The target is the eukaryotic N-terminal acetyltransferase NatA.

Target sequence: MNIRQATPDDLLNMQHCNLLCLPENYQMKYYFYHGLSWPQLSYIAEDDEKRIVGYVLAKMEEDPDDIPHGHITSLAVRRTYRRLGLAQKLMDQASRAMVECFGARYVSLHVRVSNRAALHLYENTLHFSKEDVEAKYYADGEDAFAMKRDLSNVAEMIAREKRDEPSRHQKSLPGSRRNKTS

Starting minibinder: GELERMKQGVNVEPIKDLAEDVKKVESAPVINAYELRQLKEFAKAILHLVKQQLKNPNVSPERRALLTQARDALKAFLAGDSGPLMEFAANN

In silico complex, binder last:
Amino acid sequence: MNIRQATPDDLLNMQHCNLLCLPENYQMKYYFYHGLSWPQLSYIAEDDEKRIVGYVLAKMEEDPDDIPHGHITSLAVRRTYRRLGLAQKLMDQASRAMVECFGARYVSLHVRVSNRAALHLYENTLHFSKEDVEAKYYADGEDAFAMKRDLSNVAEMIAREKRDEPSRHQKSLPGSRRNKTS
Amino acid sequence: GELERMKQGVNVEPIKDLAEDVKKVESAPVINAYELRQLKEFAKAILHLVKQQLKNPNVSPERRALLTQARDALKAFLAGDSGPLMEFAANN
């Protein structure tokens, strides 16, 4: 299994493979602009044959009255791959990128109040908390839980890694770490 | 294709598409709150791309003026005033 940053071409391939689930009235062009606007925050999971088996799409919210925060727009893993911890790995990559690239202090998402499996994942595995209920959030009139996860521990982990990291300006030839390459 | 055009960066066409979709939603007998929210999410994505393009020092004066107008129109729409967005689309 490999997790990598998504490209715009991956969005097209996910649609062709019926992995990407769009709301009934949502046009595919909105998804492409989402991916182009925050390319650092989208990730895919690939199997050993380079087939896409899961993804996360995320963005930064631009609310001038709030601290910097991200939002998970969509997260999916193919049914046959769900027992491998891929959803957690995808979310960890997106959350790390939100902190590194944009200074996010927390991440939010919405989930159907009826979706018990997703609620279990977000609360028990991914450590989100319910913050509010947004009435009639979905096209069919179902309410959503607005959920939030603090990212201060992710920021501390990244800061610790940077203090311990060898010099990044050094490059080496194969078999040597002292030489510089252009 | 449309994906190739999107990869080349922001132009005015997605803003005109947004304006047309906003006009349809706002002219309905009852404004669908779900559809309006989705259009605001689209506007946020376009606004981010416009802001990134405005950081490029090599943007021509004409393109910078266009992007500035687009930025202001998108900000106004997100604040609840679609008038500047409609004007931008009509003039471009």

Every structure and outcome here is a computed prediction, and none has been measured.

## Round 1: Met6

The edit is methionine 6 to leucine, in the binder's first helix. The model cannot place the starting design reliably on the target, so Met6 has no known contacts.

The prediction is essentially unchanged, and the starting design remains the running best. Exchanging one hydrophobic side chain for another leaves the placement just as uncertain.

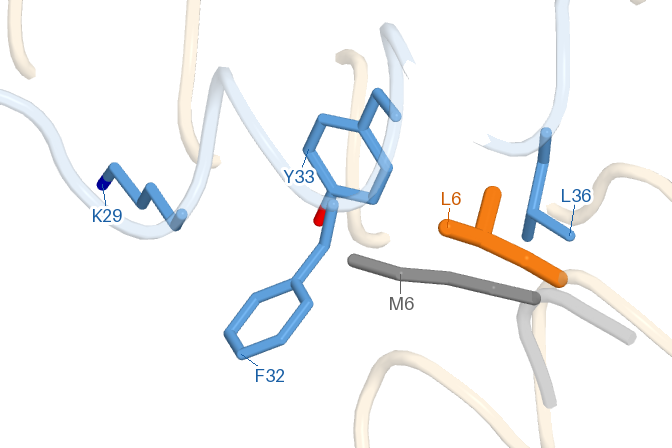
Methionine 6 to leucine, with the old side chain in gray, the new one in orange, and target Lys29, Phe32, Tyr33 and Leu36 in blue. Here and below, any dashes link polar atoms that lie close in one sampled model; the text counts only contacts that most of the models share.

## Round 2: Arg5, Arg37, Glu41

The edits are arginine 5 to leucine in the first helix, and arginine 37 to serine and glutamate 41 to arginine in the third. None has an assignable target partner.

The variant comes out behind in the prediction and is dropped. Each edit removes or reverses a charge, but without a dependable complex the cause stays open.

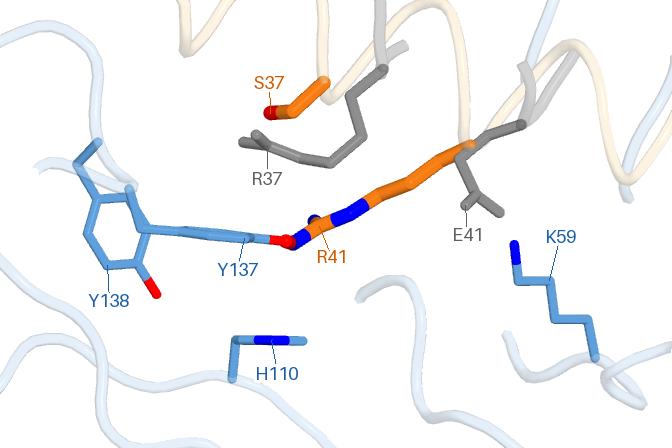
Glutamate 41 to arginine and arginine 37 to serine, with target Lys59, His110, Tyr137 and Tyr138.

## Round 3: Lys7, Arg37, Leu49

This round changes lysine 7 to asparagine, arginine 37 to glutamine and leucine 49 to methionine, all with unknown contacts.

The combination is expected to reduce affinity and is not kept. It removes positive charge and loosens a hydrophobic side chain, but no trustworthy interface emerges to explain the result.

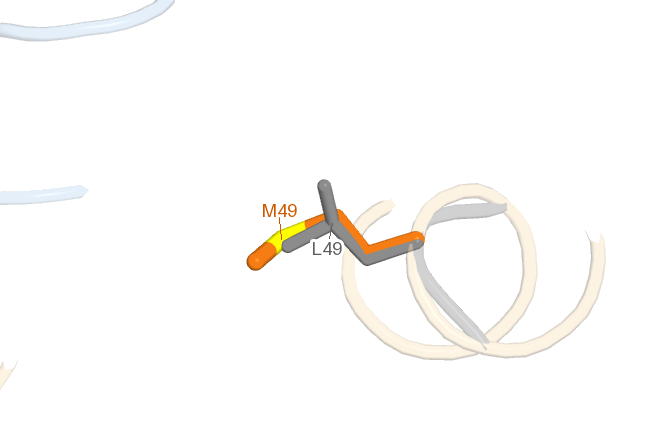
Overlay of leucine 49 to methionine, with no target residue near enough to draw.

## Round 4: Met6, Pro14, Asp21

Methionine 6 to leucine is paired with proline 14 to tryptophan and aspartate 21 to asparagine, both in the second helix. What the old residues touch is undetermined.

By the model, this design is about as likely to bind as the running best, which stays. Even with a large new aromatic ring, it finds no definite site.

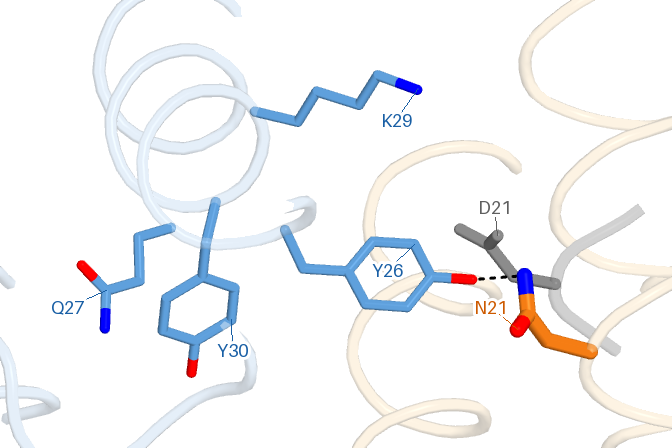
Aspartate 21 to asparagine, with target Tyr26, Gln27, Lys29 and Tyr30.

## Round 5: Leu49

The edit is leucine 49 to isoleucine, at a third-helix position with no established partner.

Predicted binding stays level, and the edit is not carried forward. Moving the side chain's branch point preserves its size and hydrophobicity, and the placement remains unresolved.

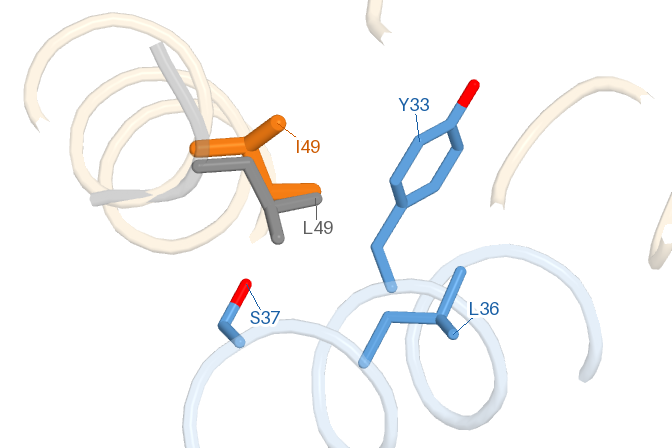
Leucine 49 to isoleucine, with target Tyr33, Leu36 and Ser37.

## Round 6: Arg5, Glu41, Phe42

Here the edits are arginine 5 to alanine, glutamate 41 to arginine and phenylalanine 42 to tyrosine, with no contacts to go on.

They are predicted to weaken binding and are discarded. The variant has no reliable position on the target. Arginine at binder position 41 also appears in round 2, making it a suspect, though neither round isolates it.

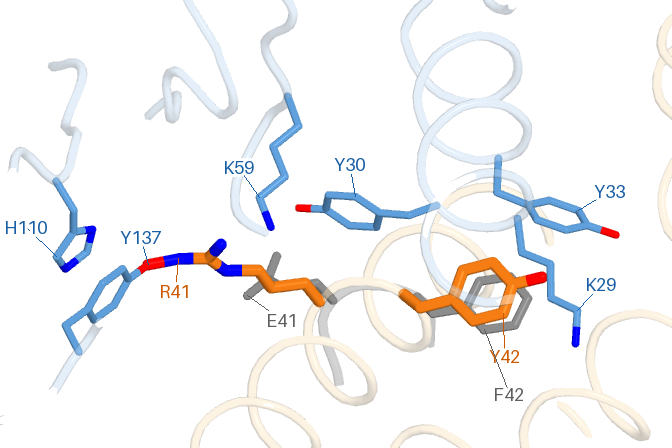
Phenylalanine 42 to tyrosine and glutamate 41 to arginine, with target Lys29, Tyr30, Tyr33, Lys59, His110 and Tyr137.

## Round 7: Leu3, Asp21, Leu47

This round changes leucine 3 to valine, aspartate 21 to alanine and leucine 47 to isoleucine. Their target neighbors are unknown.

The model finds the variant less likely to bind, so the starting design stays. Valine and isoleucine generally suit helices less well than leucine, but there are no dependable contacts to support an explanation.

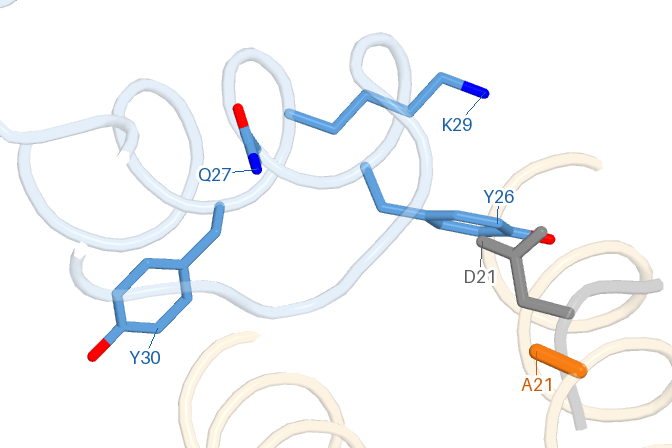
Aspartate 21 to alanine, with target Tyr26, Gln27, Lys29 and Tyr30.

## Round 8: Ala33, Ala45, His48

The edits are alanine 33 to lysine, alanine 45 to serine and histidine 48 to glutamine, all in the third helix and without known partners.

This design comes out ahead in the prediction and becomes the running best. It now has a defined place on the target. Binder Ser45 lies against target Tyr33 and forms a backbone hydrogen bond with target Ser37, while binder Gln48 rests on target Ser37 and Trp38. Binder Lys33 makes no consistent contact. Glutamine's flexible, neutral side chain may fit here better than a histidine ring, but the credit cannot be divided among the edits.

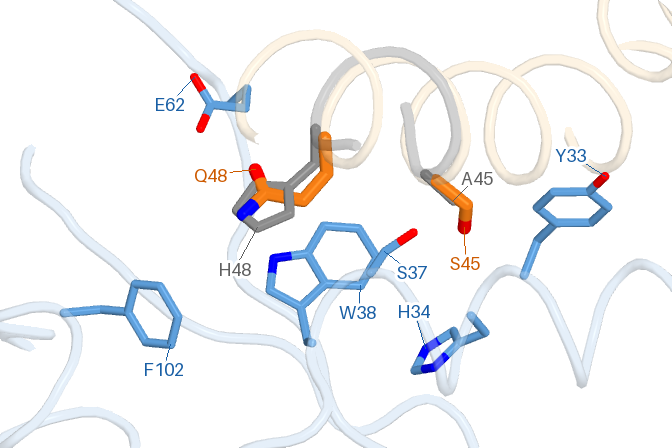
Histidine 48 to glutamine and alanine 45 to serine, with target Tyr33, His34, Ser37, Trp38, Glu62 and Phe102.

## Round 9: Pro14, Phe42, Ser45

This round changes proline 14 to valine, phenylalanine 42 to glutamate and serine 45 to aspartate. All the old residues touch target Tyr33. Binder Phe42 also meets target Tyr30, and binder Ser45 has its backbone hydrogen bond to target Ser37.

The edits are expected to reduce affinity greatly and are rejected. The model can no longer place the binder. A likely reason is that carboxylates are costly to strip of water and bury against aromatic rings, particularly when one replaces a phenyl group.

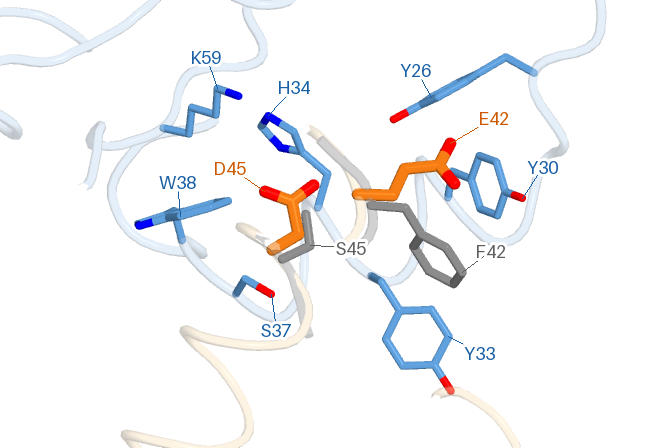
Overlay of serine 45 to aspartate and phenylalanine 42 to glutamate, with target Tyr26, Tyr30, Tyr33, Ser37 and Trp38.

## Round 10: Tyr34, Gln48, Leu49

The edits are tyrosine 34 to valine, glutamine 48 to glutamate and leucine 49 to methionine. Binder Tyr34 lies against Tyr138 and Ala139 in a target loop. Binder Gln48 touches target Ser37 and Trp38, and binder Leu49 covers target Tyr33, Leu36 and Ser37.

The variant falls far behind in the prediction, leaving the running best unchanged. No reliable interface survives. Valine is probably too short to replace the ring against the loop, and a charge beside target Trp38 may add to the cost.

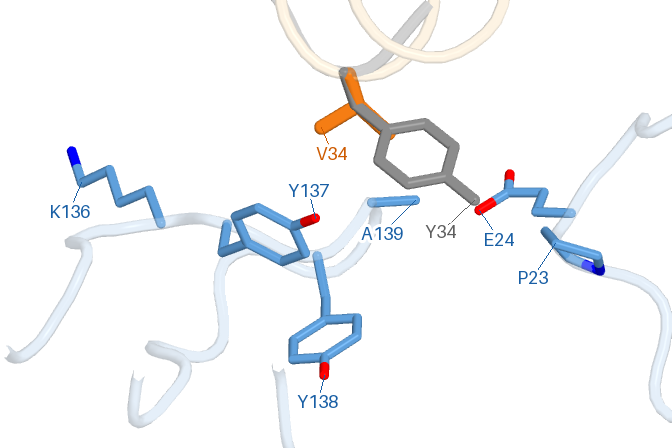
Overlay of tyrosine 34 to valine, with target Lys136, Tyr137, Tyr138 and Ala139.

## Round 11: Leu3, Lys7, Tyr34

Here the edits are leucine 3 to tyrosine, lysine 7 to histidine and tyrosine 34 to leucine. Binder Leu3 touches target Pro8, binder Lys7 forms a salt bridge with target Asp9, and binder Tyr34 meets target Tyr138 and Ala139.

By the model, the result is much less likely to bind, and it is dropped. Its placement becomes uncertain. Histidine, being mostly neutral, is a poor substitute in a salt bridge. As in round 10, an aliphatic residue replaces binder Tyr34, which suggests the tyrosine matters without proving it.

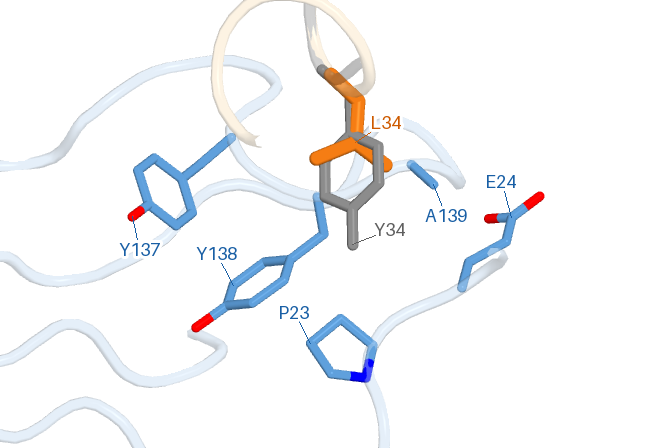
Overlay of tyrosine 34 to leucine, with target Pro23, Glu24, Tyr137, Tyr138 and Ala139.

## Round 12: Met6, Pro14, Gln38

This round changes methionine 6 to leucine, proline 14 to aspartate and glutamine 38 to glutamate. Binder Met6 contacts target Lys29, Phe32 and Tyr33. Binder Pro14 touches target Tyr33, and binder Gln38 touches target Tyr26.

The set is predicted to strengthen binding and gives the new running best. Binder Leu6 keeps the contacts with target Phe32 and Tyr33. Binder Asp14 sits against target Lys29 and Tyr33, forming a salt bridge with the lysine and a hydrogen bond with the tyrosine. Binder Glu38 only grazes target Gln27.

Elsewhere, binder Asn11 gains a backbone hydrogen bond to target Tyr33, binder Tyr34 gains a hydrogen bond to the backbone of target Lys136, and binder Leu49 loses its packing against target Ser37. The aspartate's polar pairings plausibly explain the gain, though no variant isolates them. The leucine edit alone makes no difference in round 1, but that design has no settled interface.

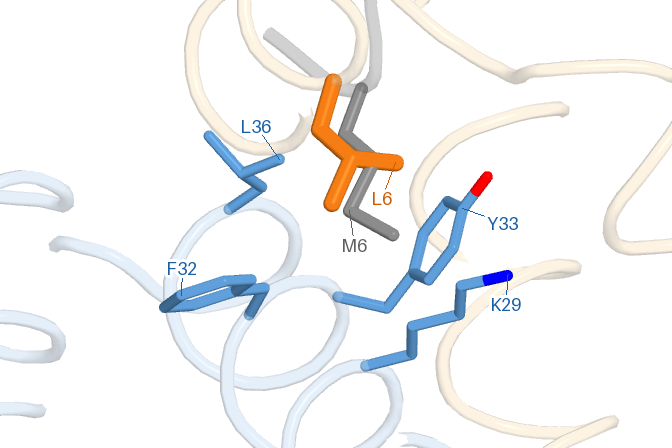
Methionine 6 to leucine, with target Lys29, Phe32, Tyr33 and Leu36.

## Round 13: Arg37, Leu39, Gln52

The edits are arginine 37 to tryptophan, leucine 39 to phenylalanine and glutamine 52 to serine. Binder Arg37 lies along target Tyr137 and hydrogen bonds to its backbone, and binder Gln52 does the same with target Ser37. Binder Leu39 touches target Tyr26.

A large loss of affinity is expected, so the round 12 design stays. The variant has no dependable binding site. Long polar side chains can reach backbone groups that rigid tryptophan or short serine probably cannot, and the phenylalanine may crowd target Tyr26.

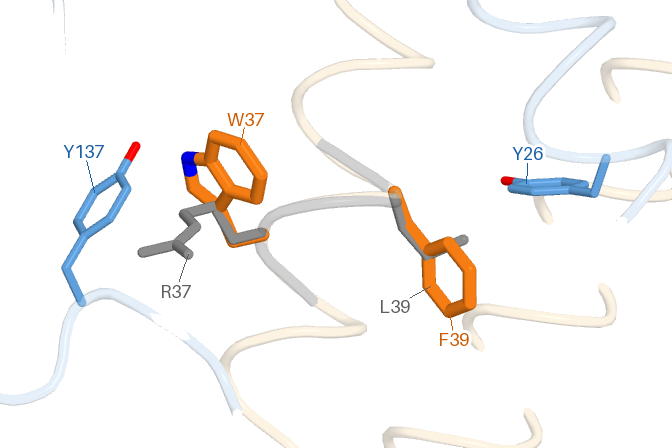
Overlay of arginine 37 to tryptophan and leucine 39 to phenylalanine, with target Tyr26 and Tyr137.

## Round 14: Glu41, Ser45, Lys51

This round changes glutamate 41 to leucine, serine 45 to valine and lysine 51 to glutamine. Binder Glu41 touches target Tyr30 and forms a salt bridge with target Lys59, while binder Lys51 pairs with target Glu62. Binder Ser45 nestles among target Tyr30, Tyr33, Ser37 and Trp38.

The edits are predicted to weaken binding sharply and are not kept. The complex is no longer well defined. Neutral replacements cannot maintain the salt bridges, and branched valine may be too bulky for the serine's space. Either could be responsible.

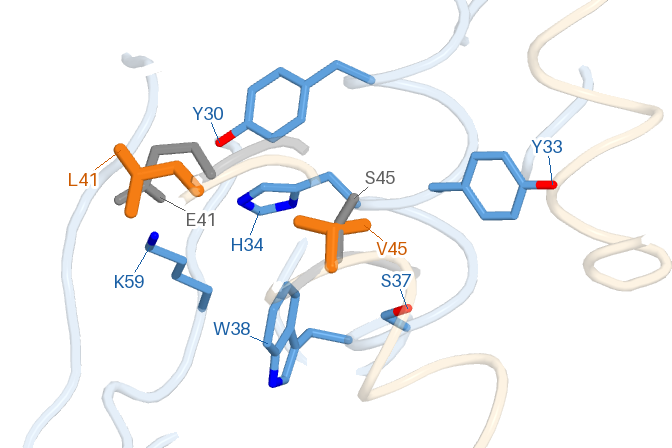
Overlay of serine 45 to valine and glutamate 41 to leucine, with target Tyr30, Tyr33, Ser37, Trp38 and Lys59.

## Round 15: Lys7, Arg37, Phe42

Here the edits are lysine 7 to phenylalanine, arginine 37 to aspartate and phenylalanine 42 to tyrosine. Binder Lys7 touches target Pro8 and pairs with target Asp9, and binder Arg37 holds the backbone of target Tyr137. Binder Phe42 is surrounded by target Tyr26, Lys29, Tyr30 and Tyr33.

The variant comes out far behind in the prediction and is discarded. Its contacts cannot be assigned. Phenylalanine cannot form the lysine's salt bridge, aspartate lacks arginine's reach and hydrogen-bond donors, and the added hydroxyl may fit poorly in an enclosed site.

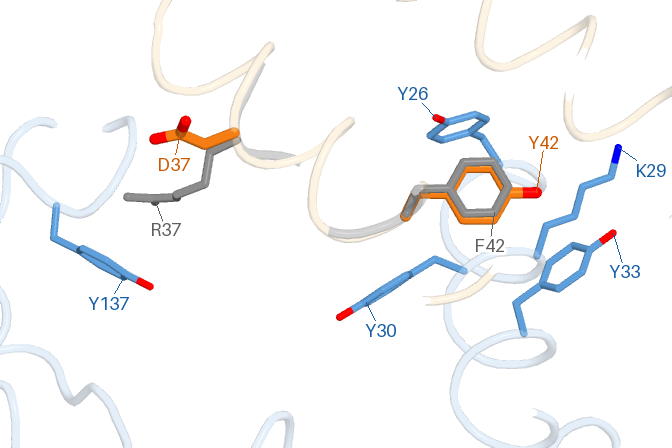
Overlay of phenylalanine 42 to tyrosine and arginine 37 to aspartate, with target Tyr26, Lys29, Tyr30, Tyr33 and Tyr137.

## Round 16: Asp21, Lys33, Leu49

The edits are aspartate 21 to methionine, lysine 33 to alanine and leucine 49 to tyrosine. Binder Asp21 just brushes target Tyr26, as binder Lys33 does target Ala135 and Lys136. Binder Leu49 rests on target Tyr33 and Leu36, with a backbone hydrogen bond to target Ser37.

The model makes this design far less likely to bind, and the running best holds. No clear placement remains. Since the other positions are peripheral, the likeliest cause is a tyrosine too large for the leucine's place against the target helix.

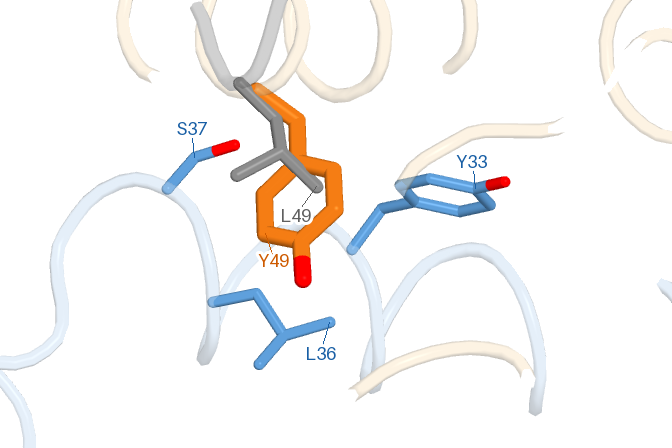
Overlay of leucine 49 to tyrosine, with target Tyr33, Leu36 and Ser37.

## Round 17: Ser45

The edit is serine 45 to alanine, restoring the starting residue. The serine contacts target Tyr30, Tyr33 and Trp38, and its backbone hydrogen bonds to target Ser37.

This edit is expected to enhance affinity greatly, and the variant becomes the running best. Binder Ala45 still touches target Tyr33 and Trp38 and keeps the backbone hydrogen bond, which needs no hydroxyl. Binder Glu41 gains a hydrogen bond to target Tyr30, binder Val10 meets target Tyr33, and binder Leu49 settles back against target Ser37. Some contacts disappear, including binder Asn11's hydrogen bond and binder Asp14's packing against target Lys29.

Here the credit belongs to a single edit. The serine hydroxyl probably pays for burial without gaining a target partner, whereas a methyl group suits the aromatic surroundings and favors the helix. The gain in round 8 may therefore arise despite the serine.

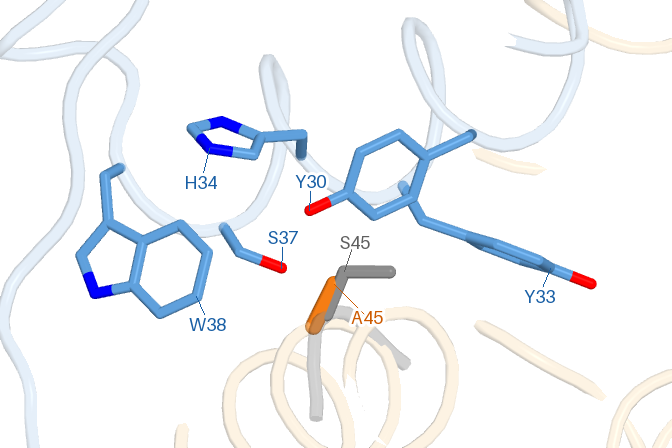
Serine 45 to alanine, with target Tyr30, Tyr33, His34, Ser37 and Trp38.

## Round 18: Leu3, Ile46, Gln48

This round changes leucine 3 to methionine, isoleucine 46 to methionine and glutamine 48 to asparagine. Binder Leu3 touches target Pro8 and Phe32, binder Ile46 touches target Tyr33, and binder Gln48 touches target Ser37 and Trp38.

The edits are predicted to weaken binding substantially and are dropped. The binder still docks, with Met46 and Asn48 keeping their predecessors' partners and Met3 now meeting target Asp9, Leu12 and Phe32. Binder Glu41 loses its hydrogen bond to target Tyr30, and binder Arg5 approaches the like-charged target Lys29. Yet binder Asp14 gains a salt bridge with that lysine, and binder Glu4 no longer crowds target Asp9. These mixed changes do not explain so large a drop.

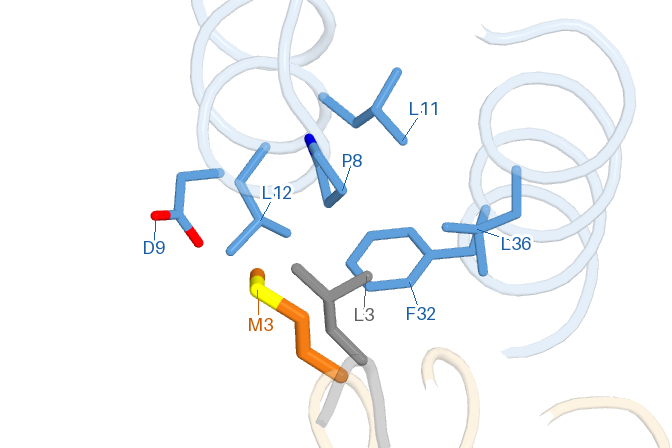
Leucine 3 to methionine, with target Pro8, Asp9, Leu11, Leu12, Phe32 and Leu36.

## What the predictions favor

The overall best is the round 17 design, far ahead of the start in the prediction. It carries methionine 6 to leucine, proline 14 to aspartate, alanine 33 to lysine, glutamine 38 to glutamate and histidine 48 to glutamine.

Final sequence: GELERLKQGVNVEDIKDLAEDVKKVESAPVINKYELRELKEFAKAILQLVKQQLKNPNVSPERRALLTQARDALKAFLAGDSGPLMEFAANN

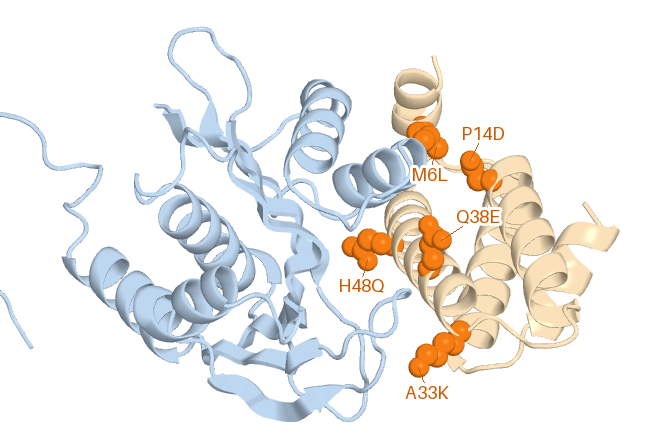
The final complex, with the target in pale blue, the binder in pale orange, and side chains that differ from the start as orange spheres.

The predictions favor a snug, mostly nonpolar surface around target Tyr33. The binder's third helix supplies Phe42, Ala45, Ile46 and Leu49, supported by binder Leu6 and Val10. The clearest lesson is to keep binder position 45 small and nonpolar. Nearby, binder Gln48 offers a neutral side chain to target Ser37 and Trp38, and binder Leu3 covers target Pro8 and Phe32.

Around this core, the model favors complementary polar groups. Binder Lys7, Glu41, Lys44 and Lys51 pair with target Asp9, Lys59, Glu61 and Glu62, respectively, and binder Asp14 hydrogen bonds to target Tyr33. Long hydrogen-bonding side chains reach the target backbone: binder Tyr34 and Arg37 at the target loop from Lys136 to Tyr138, and binder Gln52 at target Ser37.

The predictions disfavor charge or extra bulk at binder positions 42, 45 and 49, aliphatic replacements for binder Tyr34, and removal of the surrounding salt bridges and hydrogen bonds. These cautions come from combined edits, so each is less certain than the preference for alanine over serine at position 45.